Engineer: The target is a DUF960 domain-containing protein from Eubacteriales.

Target sequence: MFDKERYITRGIMEQINPLIYLILWEMLDEKDVEEKDYLQVFDLKISEEEEGLQEIIHTQEKYNNSMKFYTNFGVNAKVYVIDTGESETMFLEGEL

Starting binder: QKVTPEEVQELKEAVMEYGAEVARRFNGEDADGGEFRVFRSEEFREILRELIKVMQAIANGDNPSEESLERVRQRFREFAQ

Here is the predicted structure of the unmutated complex.
């Protein structure tokens, strides 16, 4: 699972800086996840307490992880990645 | 070996500049059927993983490893060419 061709939607391409969505893909590929669900959830929040700080919470049923980093391209968004058996697609909440 | 506050600030600036360069290189890729294929290169992913380690260390108030620092610096030298 999650070893197929990868796609992003127009919403992702237009609203999420490429460095950020590439980071999401790397979080998904982290080997610490013992079992991967077909659906991966990323909660992206710009910190209210520290300027320029992007926070990301990655969750699936049996796992969560977080990351933070400074960026000029921060965004508030909920992002999903789904493995359909044929491909892997990243999309924004509300696109489907 | 100890990383100075000036070196930490330089790394923050380098990381942000690298992110801007990545955005310029991969922005605007047109798609067939409303979905866009994600660029993949194992060499690029290795560099990206080292950058992520540096970015996380800086945000967590830690010192990045010397090895990660050198790889990030090398990547910027390559971009400057």
């Amino acid at each position: 699972m999650f070893d197929k061709e990868r796609y992003i939607t127009r919403g992702i391409m237009e609203q999420i800086n490429p460095l950020i969505y590439l980071i999401l893909w790397e979080m998904l590929d982290e080997k610490d996840v013992e079992e991967k669900d077909y659906l991966q959830v990323f909660d992206l929040k710009i910190s209210e307490e520290e300027e320029g700080l992007q926070e990301i919470i990655h969750t699936q049923e049996k796992y969560n992880n977080s990351m933070k980093f400074y960026t000029n391209f921060g965004v508030n968004a909920k992002v999903y990645v789904i493995d359909t058996g044929e491909s892997e697609t990243m999309f924004l909440e509300g696109e489907l | 070996q100890k990383v100075t506050p000036e070196e930490v600030q330089e790394l923050k600036e380098a990381v942000m500049e690298y992110g801007a360069e990545v955005a310029r290189r991969f922005n605007g890729e047109d798609a067939d059927g409303g979905e866009f294929r994600v660029f993949r290169s194992e060499e690029f992913r290795e560099i990206l993983r080292e950058l992520i380690k540096v970015m996380q260390a800086i945000a967590n108030g830690d010192n990045p490893s010397e090895e990660s620092l050198e790889r990030v610096r090398q990547r910027f030298r390559e971009f400057a060419q």

Analyst: All structures and outcomes here are computed predictions, not measurements.

Engineer: Imagine the starting binder, our first reference, with only Arg45Gln/Gln56Arg changed. How does its affinity compare?

Analyst: Predicted affinity is roughly unchanged, so the reference stays. In the binder's second helix, position 45 trades salt bridges with the target's Glu26 and Asp29 for a hydrogen bond to Glu26. Position 56 still touches target Met67 and gains a salt bridge to Glu30, so gain and loss may cancel.

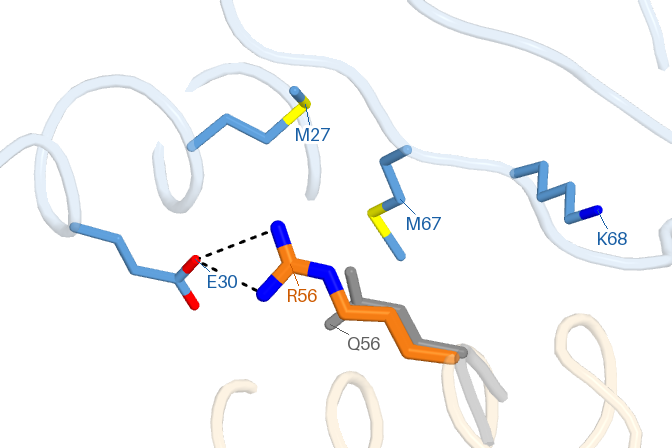
Gln56Arg, with the old side chain gray, the new one orange, and target residues including Glu30 and Met67 blue. Throughout, dashed lines are the polar contacts of just the one model drawn; the text counts only contacts that most of the models share.

Engineer: True or false: Val38Ile/Arg75Lys weakens binding.

Analyst: False, predicted binding is stronger, and this becomes the reference. Binder loop residue 38 keeps its backbone hydrogen bond to target Arg6, while its packing shifts from Tyr7 and Trp25 to Ile8. Binder Arg40 also gains a salt bridge to target Asp29. Position 75, in the third helix, has no steady contact either way, so the larger isoleucine is the likelier cause.

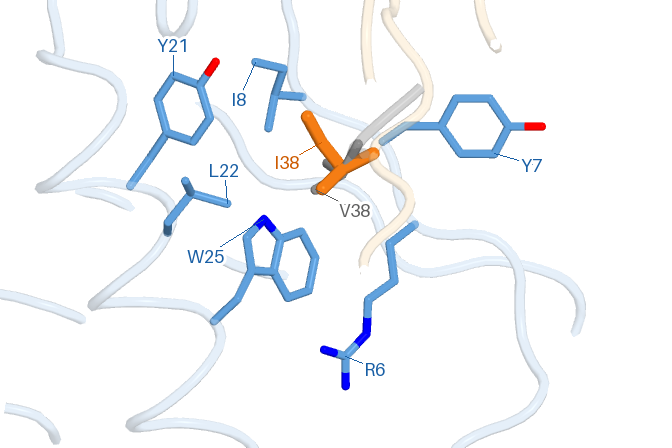
Val38Ile beside target Arg6, Tyr7, Ile8 and Trp25.

Engineer: Pick the word for binding with Glu35Val/Phe36Tyr/Met55Lys: stronger or weaker?

Analyst: Far weaker in the prediction, with no reliable placement of the binder. In the reference, strand residues Glu35 and Phe36 lie along the target's Tyr7 to Arg10, and second-helix Met55 rests against target Phe69. A charged lysine may be costly on that nonpolar surface, but the three swaps can't be separated here.

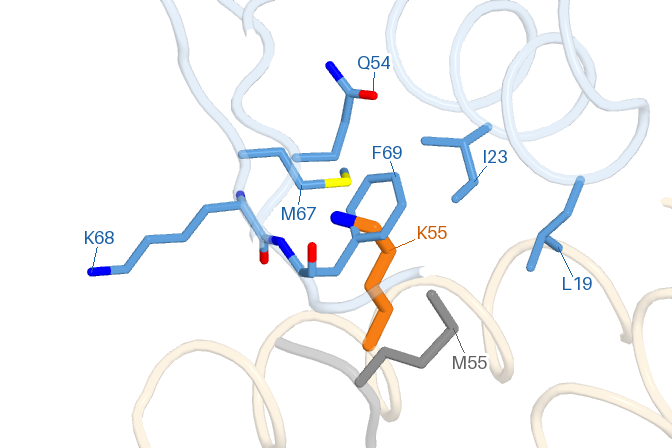
Met55Lys laid onto the earlier design's pose, near target Leu19, Ile23 and Phe69.

Engineer: Should Ala31Glu/Phe36Glu/Arg45Lys be avoided?

Analyst: Yes, predicted binding drops sharply. Binder Phe36 makes a backbone hydrogen bond with target Ile8 and packs against Thr9, Arg10 and Met13, whereas glutamate only grazes that region. Binder Lys45 keeps the salt bridge to target Asp29 but not to Glu26, and loop position 31 stays out of contact. Replacing a well-packed ring with a charge is probably the main cost.

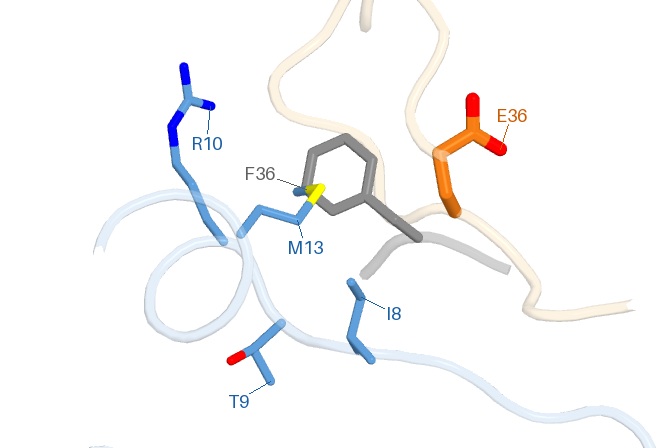
Phe36Glu with target Ile8, Thr9, Arg10 and Met13.

Engineer: Claim: the Gln9Asp/Gly34Ala variant binds better than the reference. Agree or disagree?

Analyst: Agree, it is predicted to bind better, and both swaps carry forward. The contacts explain little: first-helix Asp9 just brushes target Asn72, binder residue 34 keeps its backbone hydrogen bond to target Arg10, and binder Arg37 gains packing against target Glu5. Alanine is less flexible than glycine and may steady the loop leading into the strand.

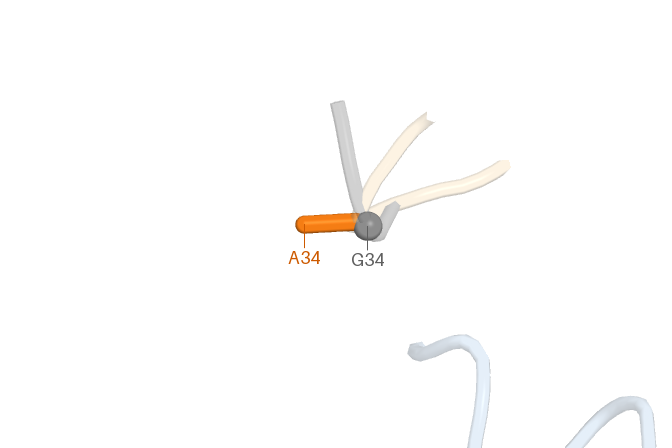
Gly34Ala, with no target residue close enough to be drawn.

Engineer: Suppose only Asp32Asn/Ala34Asp/Arg37Lys separates a variant from this reference. Where does its affinity fall?

Analyst: Its modelled affinity is much lower. In the binder's loop, Asn32 picks up contacts with target Tyr7 and Ile8, but Asp34 loses the backbone bond to Arg10. In the strand, Lys37 scarcely reaches target Glu5, with which arginine forms a salt bridge. Binder residues 35 and 36 also lose packing, suggesting that the whole strand pairing is disturbed.

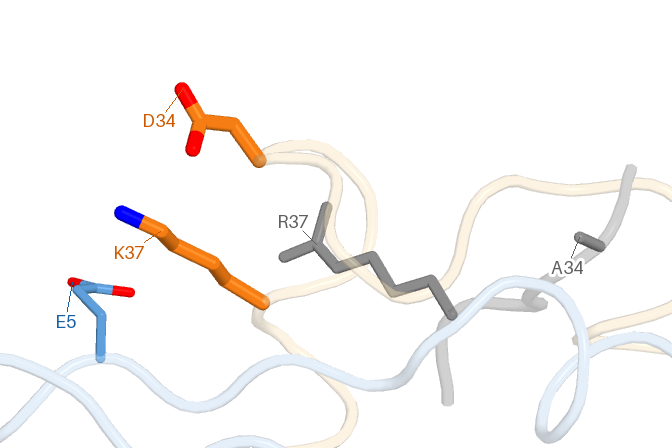
Arg37Lys and Ala34Asp with target Glu5, the old binder laid onto the new pose.

Engineer: True or false: Ala34Asp/Met55Lys makes a weaker binder.

Analyst: True, it is predicted to be far weaker, and no dependable complex emerges. In the reference, Ala34 bonds to the backbone of target Arg10 and Met55 leans on target Phe69. Both swaps introduce a charge, and each appears in an earlier large loss, so either could be responsible.

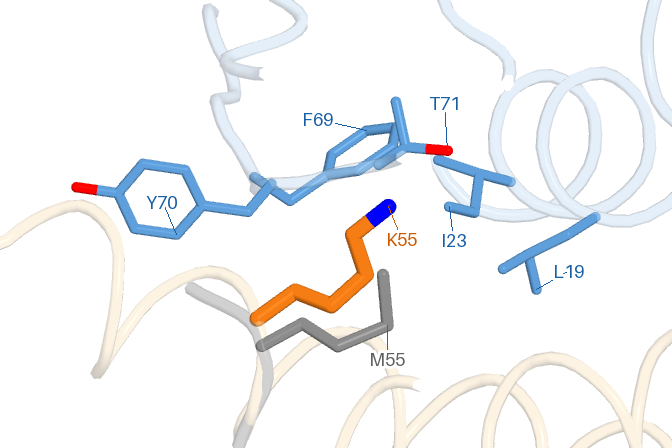
Met55Lys overlaid on the earlier design's pose, with target Leu19, Phe69 and Tyr70.

Engineer: Stronger or weaker with Pro5Met/Met16His/Leu48Met?

Analyst: Weaker, as computed. In the first helix, position 5 loses a faint touch on target Tyr70, and His16 hydrogen-bonds to target Asn17 but gives up methionine's contact with Leu19. In the second helix, Met48 adds target Ile23 to its contacts, while neighbouring Arg49 loses its salt bridge to target Glu26. The new contacts apparently don't repay those lost.

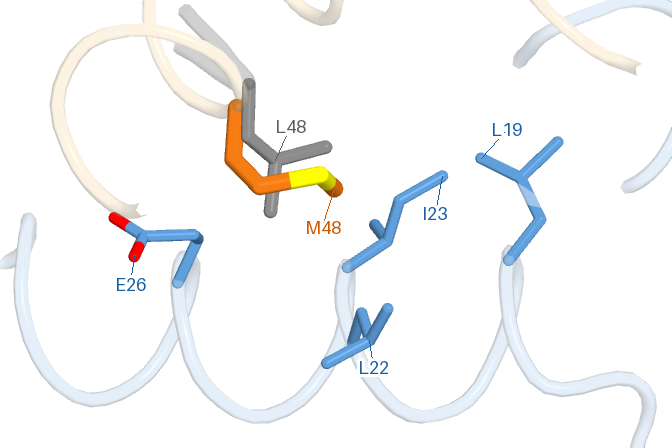
Leu48Met among target Leu19, Leu22, Ile23 and Glu26.

Engineer: Is Arg40Lys/Met55Phe one to avoid?

Analyst: Yes, expected binding falls steeply, and the binder's position becomes uncertain. Its loop residue Arg40 bridges target Glu26 and Asp29 in the reference, and lysine keeps that charge with less reach. At 55, a rigid ring may not fit where flexible methionine meets target Phe69, though neither swap is isolated.

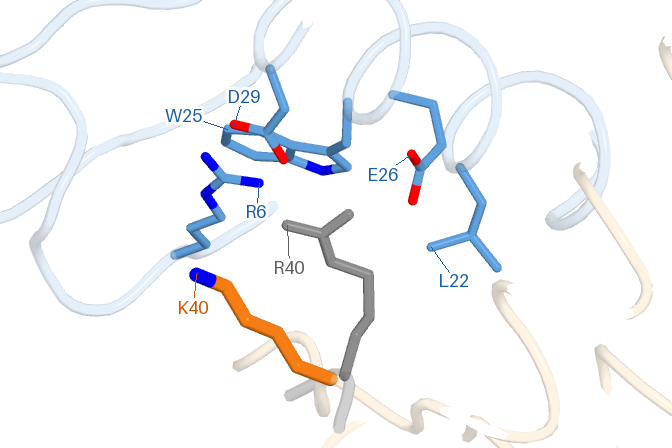
Arg40Lys near target Arg6, Leu22, Glu26 and Asp29.

Engineer: Claim: Asp9Gly/Glu35Arg/Ala59Asp improves on the reference. Do you agree?

Analyst: I disagree; it is predicted to bind far worse. Binder Arg35 adds hydrogen bonds to target Ser87 and Thr89. However, second-helix Ala59 fits against target Lys68, Phe69 and Tyr70, and aspartate keeps only Tyr70, bonding to its backbone. Binder Gly9 loses a marginal contact and may loosen its helix. A small nonpolar residue plausibly suits 59 better.

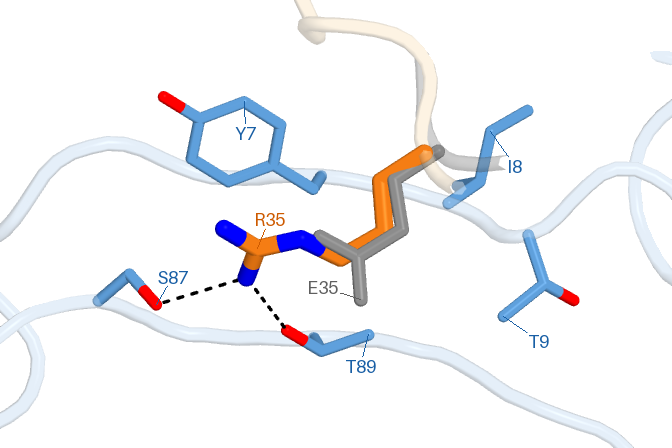
Glu35Arg beside target Tyr7, Ser87 and Thr89.

Engineer: Picture the reference with just Asp9Asn/Asp32Leu. How does affinity compare?

Analyst: Predicted affinity is lower. Binder residue 9 loses its slight contact with target Asn72, and Leu32 in the loop merely skims target Arg10. These small changes don't readily explain the drop. Both swaps remove a negative charge, and the leucine may be left largely exposed.

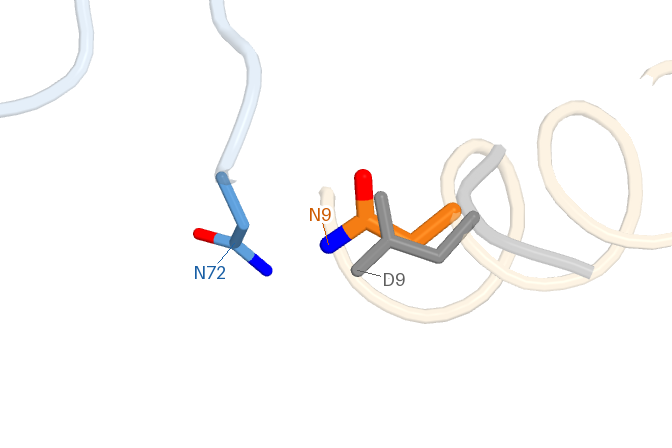
Asp9Asn with target Asn72.

Engineer: True or false: Phe44Ile/Leu48Arg weakens the binder.

Analyst: True, by a wide margin in the prediction, which finds no convincing docking. In the reference, both second-helix residues press on target Leu22, and Leu48 also meets target Glu26. Although that glutamate could pair with arginine, removing a ring and adding a charge probably spoils the hydrophobic cover over Leu22.

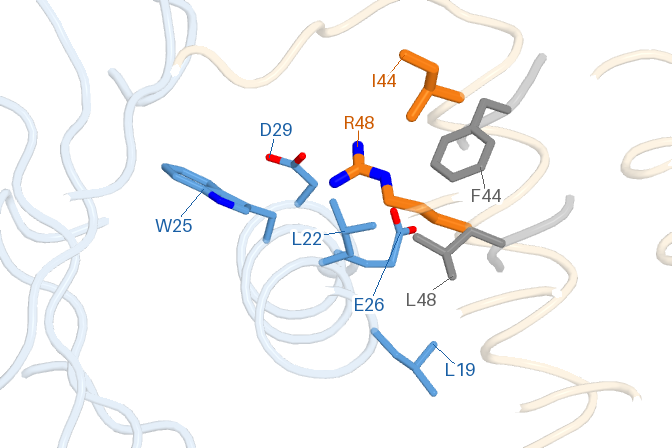
Leu48Arg and Phe44Ile near target Leu19, Leu22, Trp25 and Glu26.

Engineer: Which word fits binding with Gly33Gln/Ile38Gln, stronger or weaker?

Analyst: Much weaker, as modelled, with no trustworthy arrangement to inspect. Binder Ile38 packs against target Ile8 in the reference, and a polar amide is likely a poor substitute there. Binder Gly33 hardly contacts target Arg10, but the loop may need its backbone freedom.

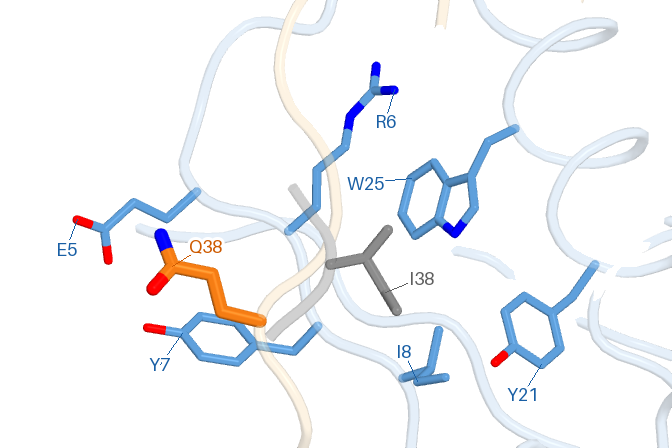
Ile38Gln beside target Arg6, Ile8, Tyr21 and Trp25.

Engineer: Should a designer steer clear of Met16Ser/Ile52His?

Analyst: Yes, computed binding is far poorer, and the binder has no well-defined placement. In the reference, first-helix Met16 covers target Asn17, Pro18 and Leu19, while second-helix Ile52 sits against target Ile23, Glu26 and Met67. A short serine and a polar histidine would likely strip hydrophobic packing from both helices at once.

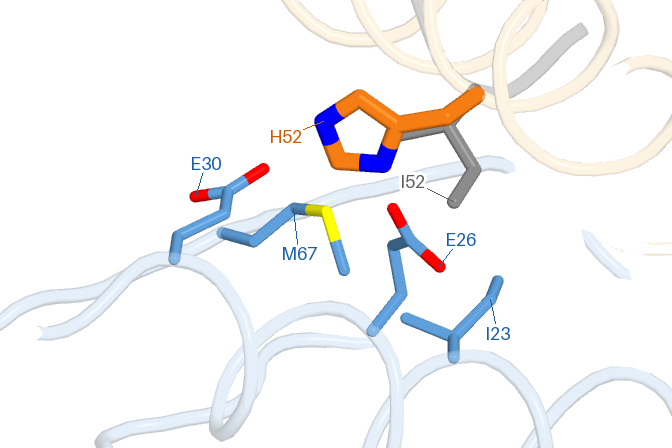
Ile52His among target Ile23, Glu26, Glu30 and Met67.

Engineer: Agree or disagree: Lys12Leu/Phe36Leu/Ile38Leu binds better than the reference.

Analyst: Disagree; it is predicted to bind worse. Binder residues 36 and 38 keep their backbone bonds, but Leu36 loses packing on target Thr9 and Arg10, and Leu38 moves from target Ile8 to Arg6 and Trp25. First-helix Leu12 still touches target Leu19 but lacks lysine's hydrogen bond to the Tyr70 backbone. Side-chain shape seems to matter even when backbone pairing survives.

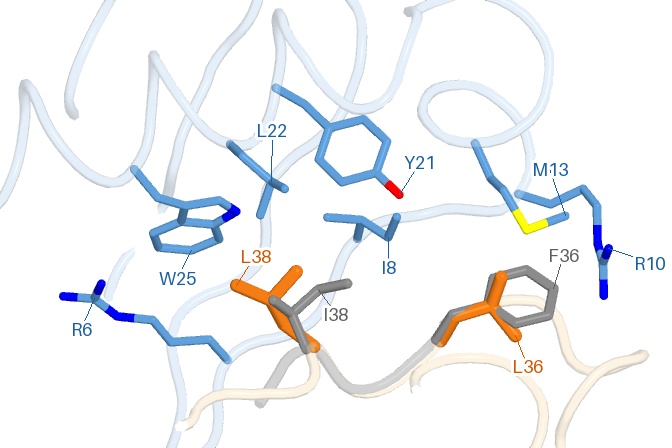
Phe36Leu and Ile38Leu with target Arg6, Ile8, Arg10, Met13 and Trp25.

Engineer: Imagine Pro5Tyr/Arg40Asn as the only difference. What happens to affinity?

Analyst: It is predicted to be comparable, and the reference stays. Binder Tyr5 finds no steady contact. Binder Asn40 loses the salt bridges to target Glu26 and Asp29, but also removes a positive charge near target Arg6. That relief, plus new packing of binder Val15 and Met55 on target Leu19, may offset the loss.

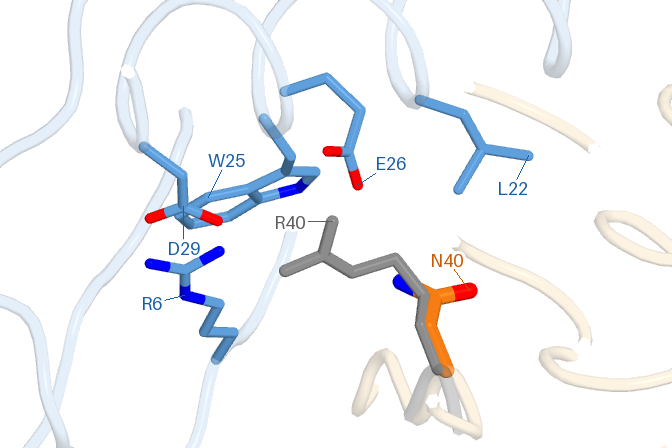
Arg40Asn near target Arg6, Leu22, Glu26 and Asp29.

Engineer: True or false: binding weakens with Gly19Ala/Phe36Gln/Ile38Tyr.

Analyst: True, predicted binding is far weaker, with no credible bound structure. Glutamine removes the binder's ring from target Thr9, Arg10 and Met13, and tyrosine may be too bulky where isoleucine meets target Ile8. First-helix Gly19 only brushes target Leu22 in the reference, and the effect of its added methyl is unclear.

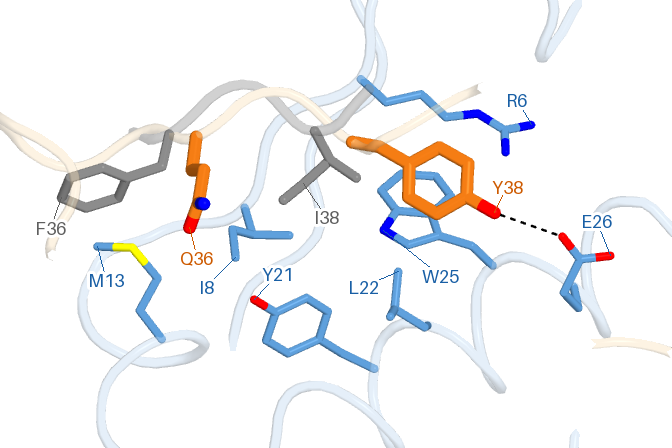
Phe36Gln and Ile38Tyr with target Arg6, Ile8, Met13 and Trp25.

Engineer: Choose a word for Ala23Leu/Glu35Val/Phe36Tyr: stronger or weaker?

Analyst: Stronger, by prediction, and it becomes the reference. First-helix Leu23 reaches target Ile8 and Met13, where alanine has no steady contact. Val35, a good strand former, keeps target Tyr7 and exchanges Thr89 for Thr9. Tyr36 retains phenylalanine's contacts and adds a hydrogen bond to target Arg10. Any of these could contribute. The same two strand swaps appear in the earlier large loss with Met55Lys, which now points toward that lysine, although the backgrounds differ.

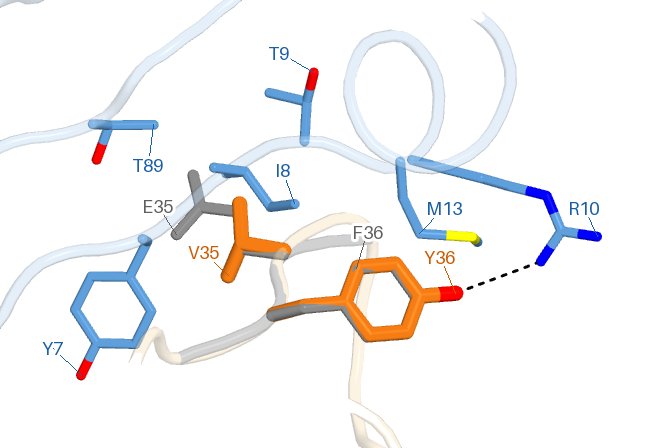
Phe36Tyr and Glu35Val along target Tyr7, Ile8, Thr9, Arg10 and Met13.

Engineer: Claim: Arg37Lys/Glu42Pro beats this reference. Agree or disagree?

Analyst: Disagree; predicted binding is about equal, so neither swap is kept. Binder Lys37 preserves the salt bridge to target Glu5 and the packing on Tyr7, and second-helix position 42 stays off the interface. Since lysine is tolerated here, the loop swaps are the likelier cause of the loss with Asp32Asn/Ala34Asp/Arg37Lys.

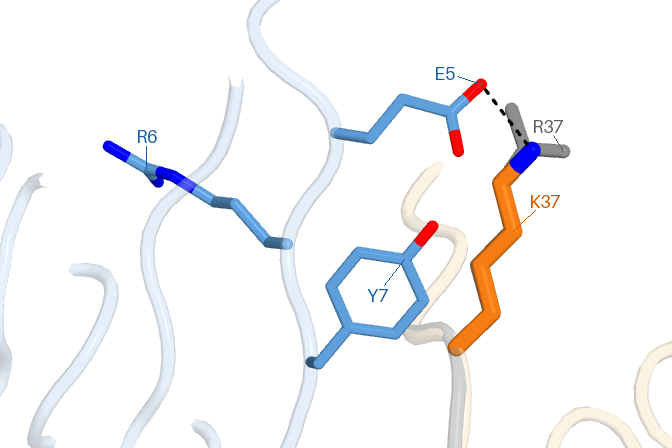
Arg37Lys beside target Glu5, Arg6 and Tyr7.

Engineer: Which design is best overall?

Analyst: The one carrying Gln9Asp/Ala23Leu/Gly34Ala/Glu35Val/Phe36Tyr/Val38Ile/Arg75Lys. It is predicted to bind far better than the start, with a confidently modelled interface.

Its sequence: QKVTPEEVDELKEAVMEYGAEVLRRFNGEDADGAVYRIFRSEEFREILRELIKVMQAIANGDNPSEESLERVRQKFREFAQ

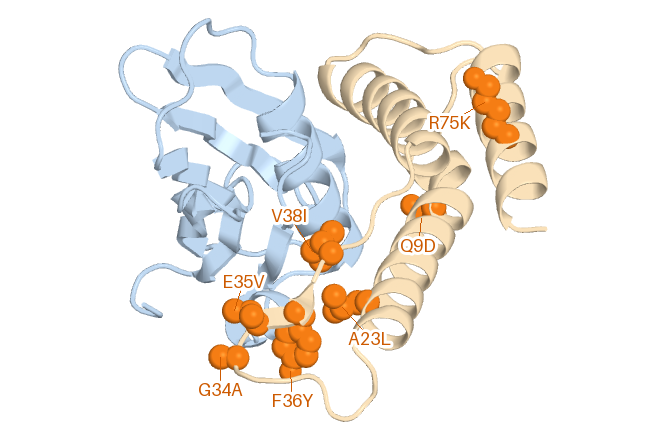
The whole final complex, with the target pale blue, the binder pale orange, and side chains that differ from the start as orange spheres.

Engineer: So what does this target want from a binder?

Analyst: The predictions favor a strand and flanking loops that pair, through the backbones of binder residues 34, 36 and 38, with target Arg10, Ile8 and Arg6. The preferred combination has alanine at 34, valine at 35, an aromatic ring at 36 and isoleucine at 38, with Leu23 packing alongside and a positive charge at 37 facing target Glu5.

They also favor nonpolar side chains on the binder's helices: Met16 on target Pro18, Phe44 and Leu48 on target Leu22, Ile52 on target Ile23 and Met67, and Met55 and a small Ala59 on target Phe69. Binder arginines 40, 45 and 49 complement the acidic patch of target Glu26 and Asp29, though variants replacing 40 or 45 can hold level.

Variants with aspartate at 34 or 59, a nonaromatic residue at 36, glutamine or tyrosine at 38, polar residues at 16, 48 or 52, or lysine or phenylalanine at 55 are all predicted to bind worse. Those swaps always come with others, so each is a reason for caution and none is a proven cause.